# Side-chain replacements in a minibinder against an S9 peptidase

The target is a peptidase S9 prolyl oligopeptidase catalytic domain-containing protein from Rhodospirillales.

Target sequence: MRPTPCDSEAVRWFTSRGYVVAIPLRRGYGATGGPWAEAFGGCARGHYGPAGLESARDILAVTRAMQARPDVAPGPALVVGQSAGGWGALALSSLNPPEVGAIVSFAAGRGGWQGGVANQVCQEDRLVAAAGDYGRSARVPTLWVYAANDSFFDHALASRMIEAYRAGGGKAEFFAAPAFGRDGHGFFYGPGGSAAWGPRVAAFLTPRG

Starting binder sequence: RRITLAEADERMAAFFKAAGDPDATDNLSMLIAAEDPDVEVDSSDETEVLEEFIEVDGVDYPVFVFQKLRRRR

All structures and binding effects here are computed rather than measured, and confirming them would take experiments.

## Variant 1

What happens to binding with P22Y?

Result: Predicted binding is roughly unchanged. Neither proline nor tyrosine at this binder loop position keeps a steady contact with the target, so the aromatic ring appears to add nothing. The starting sequence remains the working design.

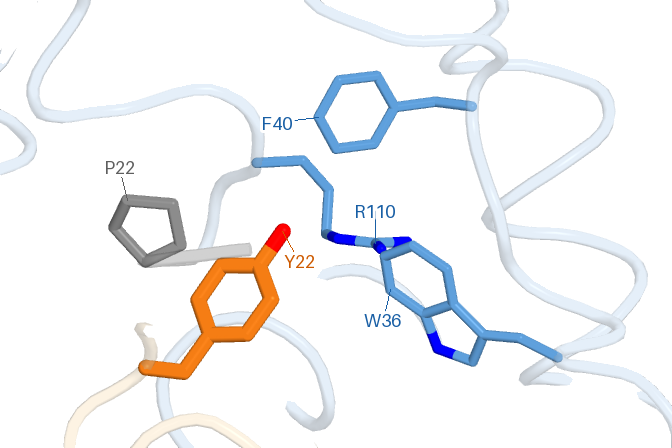
P22Y with target Trp36, Phe40 and Arg110, showing the old side chain in gray, the new in orange and target residues in blue. Here and below, any dashes link polar atoms that lie close in one sampled model; a bond that most other predictions lack is treated as absent in the text.

## Variant 2

Does Q67M make a worse binder than the working design?

Result: No, it is predicted to bind better. Gln67, in the binder's third strand, rests against target Val20, whereas methionine only brushes it and several neighbors. The gain may arise nearby: binder Lys68 now reaches target Ser16, and binder Arg70 forms a salt bridge with target Asp71. Q67M joins the working design.

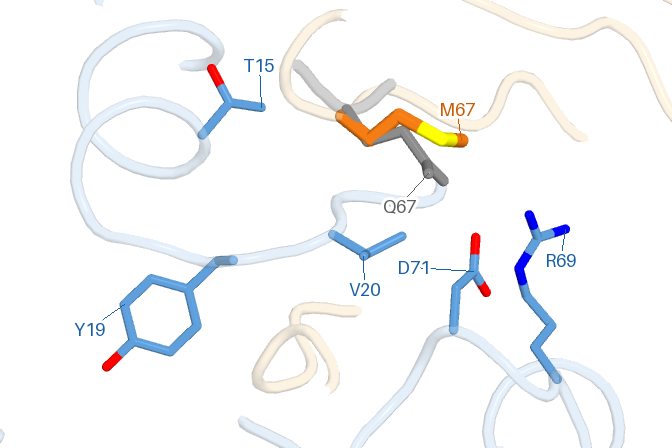
Q67M with target Thr15, Tyr19, Val20, Arg69 and Asp71.

## Variant 3

Is E52D+I54L likely to strengthen binding?

Result: No, it is expected to weaken it. In the binder's second strand, Glu52 forms a salt bridge with target Arg69, which the shorter aspartate hardly reaches. Leucine at 54 meets target Ala65 as isoleucine does. The lost bridge is a plausible cause, though neither replacement is tested alone. Neither is kept.

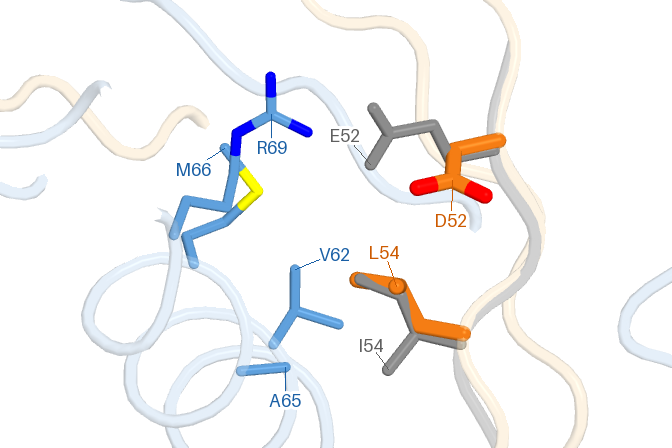
E52D+I54L with target Val62, Ala65, Met66 and Arg69.

## Variant 4

Would S29F+E46Q help or hurt the interaction?

Result: It is predicted to hurt. Ser29, in the binder's first strand, hydrogen-bonds to target Arg26 and touches Ile59. Phenylalanine loses that bond while adding contacts with target Pro24, Val79, Val80 and Gly85, possibly crowding the site. E46Q removes a faint contact with target Arg12 and may also contribute. The working design stands.

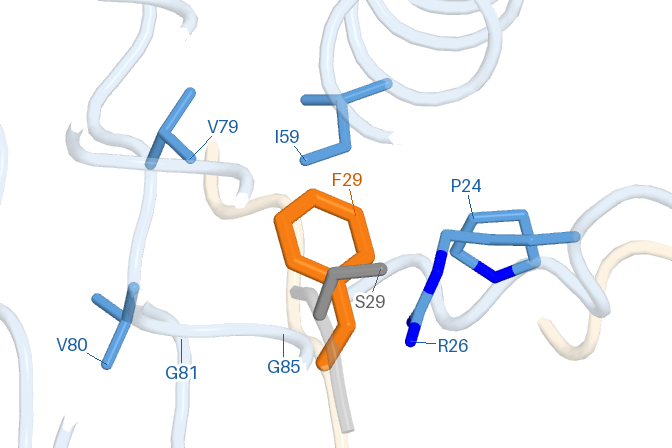
S29F with target Pro24, Arg26, Ile59, Val79 and Val80.

## Variant 5

What happens to binding if we go with F64V+K68S?

Result: Modelled binding gets weaker. Binder Val64 keeps the backbone hydrogen bond to target Ile23 but loses the phenylalanine's contact with Leu25. Binder Ser68 gives up the lysine's contacts with target Thr15 and Ser16. Either shortened side chain could be responsible, and both are set aside.

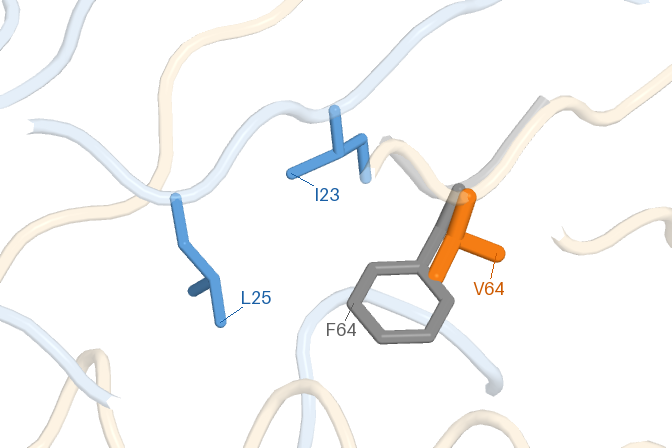
F64V with target Ile23 and Leu25.

## Variant 6

Is the binder worse after M30L+E52V?

Result: Yes, its computed binding is worse. Leucine preserves binder Met30's contacts with target Val21, Ile23, Val80 and Phe188, while uncharged Val52 loses the salt bridge to target Arg69. As in variant 3, this suggests the bridge matters, although leucine may carry its own cost. The pair is dropped.

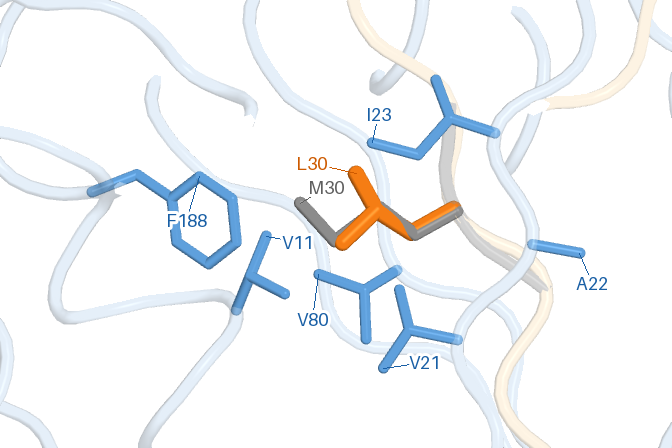
M30L with target Val21, Ile23, Val80 and Phe188.

## Variant 7

Is V65N likely to strengthen binding?

Result: No, predicted binding is far weaker. In the binder's third strand, both valine and asparagine lie against target Met66. A polar amide is probably costly beside this nonpolar side chain, and asparagine also suits strands less well than valine. Val65 stays.

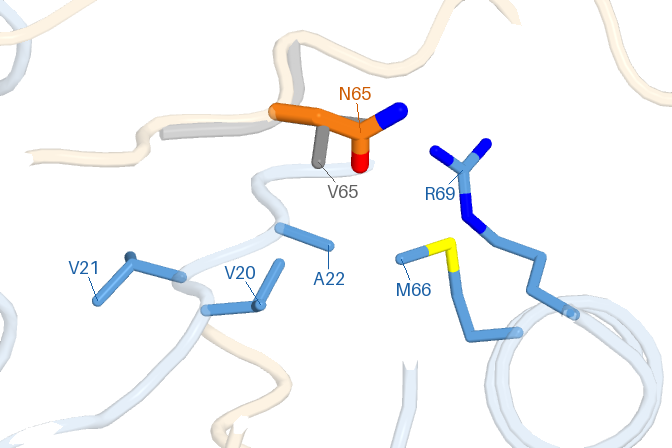
V65N with target Val20, Ala22 and Met66.

## Variant 8

Would N27H help or hurt?

Result: It hurts the modelled interaction. Histidine keeps binder Asn27's hydrogen bonds to target Arg26 and Tyr29, but the backbone bonds to Gln82 and Gly85 disappear. The bulkier ring may shift this binder loop out of position. Asn27 is retained.

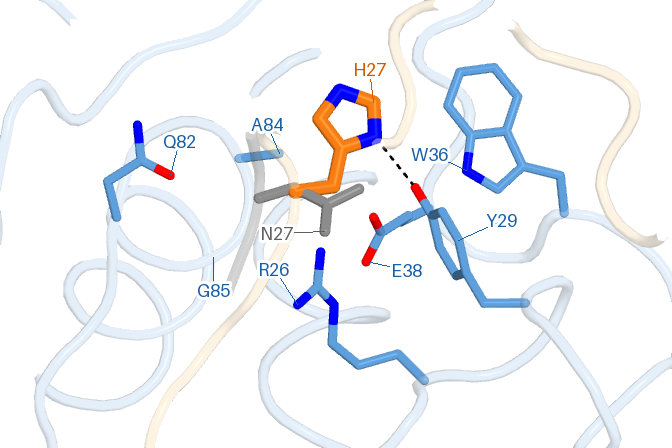
N27H with target Arg26, Tyr29, Gln82 and Gly85.

## Variant 9

What happens to binding with L31N+L50V?

Result: It is predicted to weaken. Binder Leu31 makes a backbone hydrogen bond with target Ala22 and nestles against Val62, Thr63 and Val79. Asparagine manages only glancing contacts, suggesting that this strand position needs a hydrophobic side chain. However, L50V also removes a marginal contact with target Arg69. Neither replacement is carried forward.

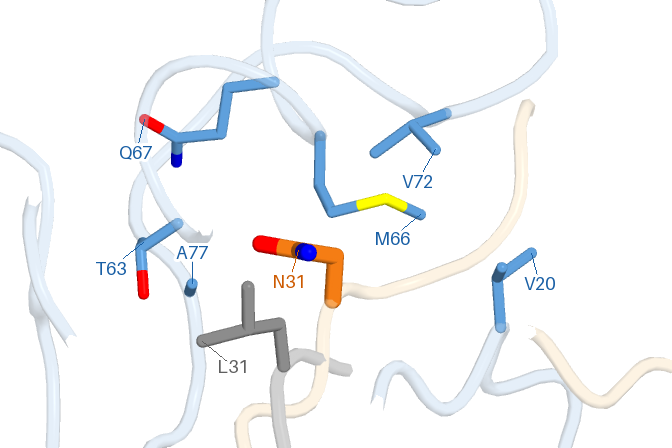
L31N, with the old binder laid onto the new pose, near target Val20, Thr63 and Met66.

## Variant 10

Does L28F+F66K bind worse than the working design?

Result: Yes, it is expected to bind worse. Binder Phe66 sits against target Cys6, Val11, Val21 and Ile23. Lysine gains a hydrogen bond to the Cys6 backbone, but loses packing against Val21 and Ile23 and brings positive charge near target Arg12. That mismatch may outweigh binder Phe28's added contacts with target Phe188 and Tyr189, whose value is untested alone. The working design is unchanged.

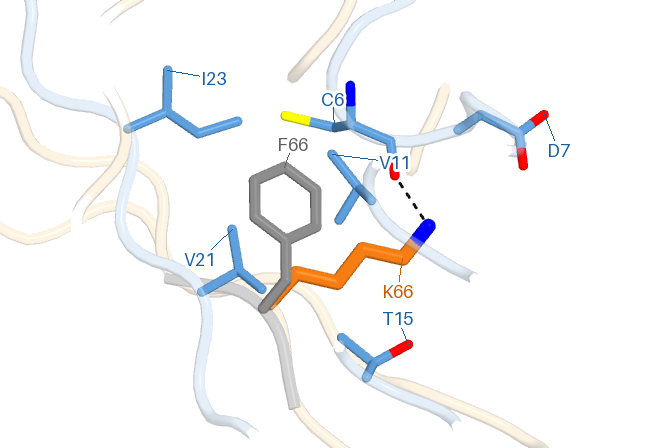
F66K with target Cys6, Val11, Val21 and Ile23.

## Variant 11

Is D21F+F66L likely to strengthen binding?

Result: Yes, stronger binding is predicted. Binder loop residue Asp21 touches target Trp36, while phenylalanine reaches both Trp36 and Tyr29. A ring plausibly suits these aromatic neighbors better than a carboxylate does. Leucine at 66, unlike lysine, preserves the phenylalanine's hydrophobic contacts. The credit cannot be divided, and both replacements enter the working design.

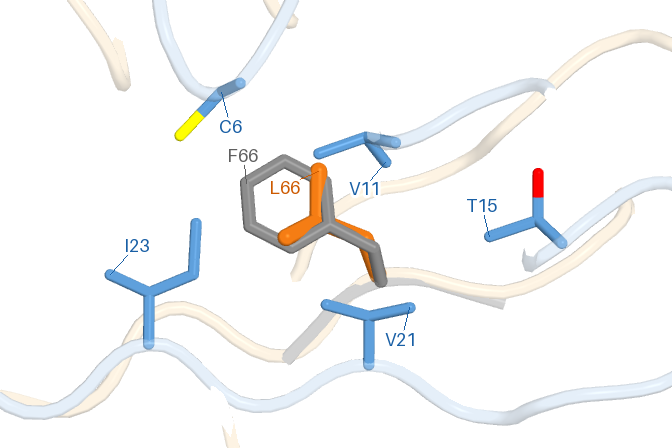
F66L with target Cys6, Val11, Val21 and Ile23.

## Variant 12

Would M67Q help or hurt the interaction?

Result: Neither, really, according to the prediction. Methionine and glutamine both lie against target Val20 here. The advantage seen in variant 2 may therefore depend on the rest of the binder. Met67 stays in the working design.

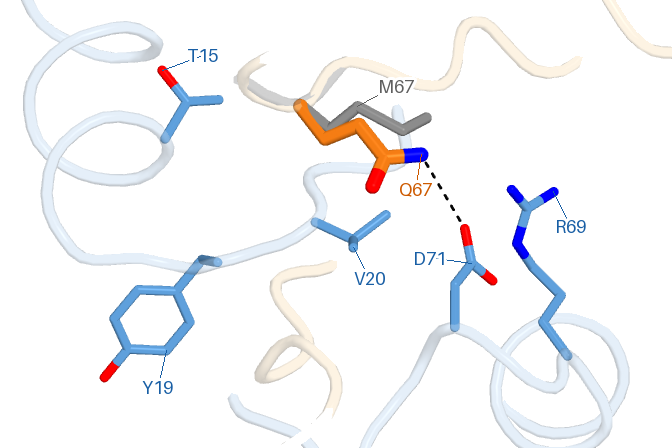
M67Q with target Thr15, Tyr19, Val20, Arg69 and Asp71.

## Variant 13

What happens to binding if we go with S43P?

Result: Computed binding improves. Binder Ser43 has no lasting target contact, and proline only grazes target Ser16, so direct contact explains little. Proline restricts the backbone and may reshape the loop: binder Val41 gains contacts with target Ser16 and Gly18, and binder Asp36 with target Ala73, although some hydrogen bonds are lost elsewhere. S43P is carried forward.

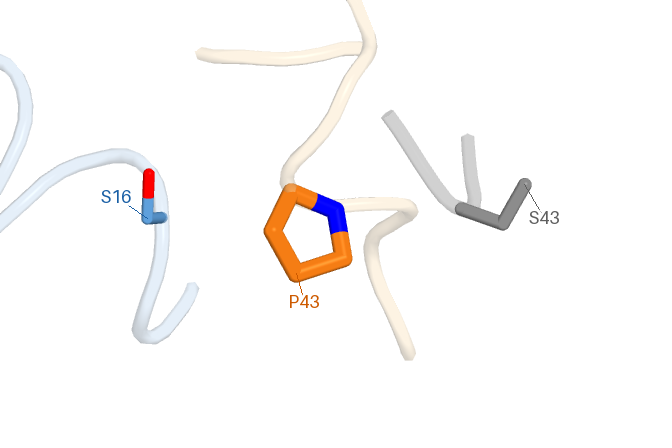
S43P, with the old binder laid onto the new pose, near target Ser16.

## Variant 14

Is the binder worse after M12R+F21I?

Result: Yes, it is predicted to bind worse. In the binder's helix, Met12 touches target Pro5, whereas arginine meets Cys6 and hydrogen-bonds to the Thr4 backbone. Binder Ile21 still reaches target Tyr29 and Trp36. Either the added charge or the missing aromatic ring could explain the decline. Neither replacement is kept.

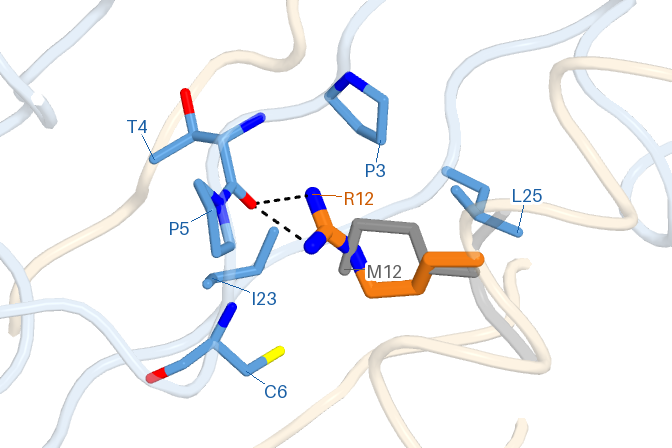
M12R with target Thr4, Pro5 and Cys6.

## Variant 15

Is D9K likely to strengthen binding?

Result: No, it is expected to weaken it greatly. Binder helix residue Asp9 fits against target Thr4, Pro5 and Cys6 and hydrogen-bonds to the backbone of Cys6 and Asp7. A long, positive lysine probably cannot replace those bonds, but the variant's pose is too uncertain to describe its contacts. Asp9 stays.

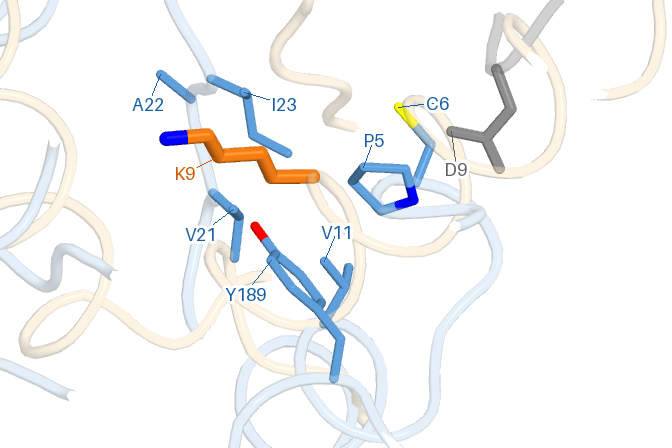
D9K, with the variant laid onto the earlier design's pose, near target Pro5 and Cys6.

## The final design and what the target wants

The best design carries D21F+S43P+F66L+Q67M. Its predicted binding is far better than the start's, and its interface is modelled with confidence.

Final sequence: RRITLAEADERMAAFFKAAGFPDATDNLSMLIAAEDPDVEVDPSDETEVLEEFIEVDGVDYPVFVLMKLRRRR

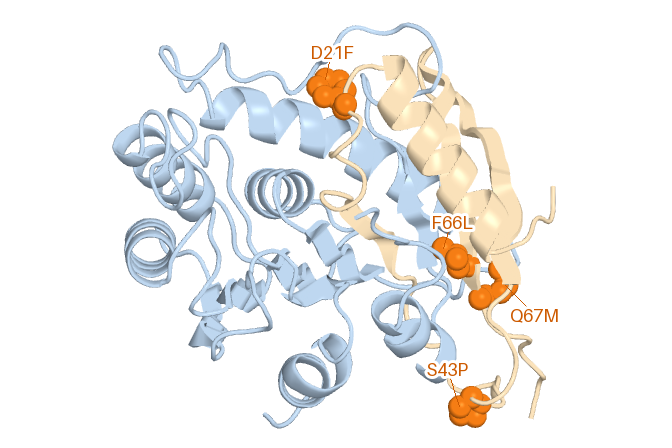
The final complex, with the target pale blue, the binder pale orange and side chains that differ from the start as orange spheres.

The predictions favor a binder whose first and third strands hydrogen-bond to the target's backbone and offer nonpolar side chains at 30, 31, 64, 65 and 66. Around this core, they favor acidic Asp9 at the backbone of target Cys6 and Asp7, and Glu52 with the reach to meet target Arg69. In the binder's loops, they favor compact Asn27, rigid Pro43 and, together with Leu66, aromatic Phe21 beside target Tyr29 and Trp36. Binder position 22 tolerates tyrosine, while methionine's benefit at 67 seems to depend on context.

The predictions weigh most heavily against reversing the charge at binder position 9 and placing a polar amide at 65. Paired replacements also suggest avoiding polar side chains at 31 and 66, bulk at 29, charge at 12, and shorter side chains at 52, 64 and 68.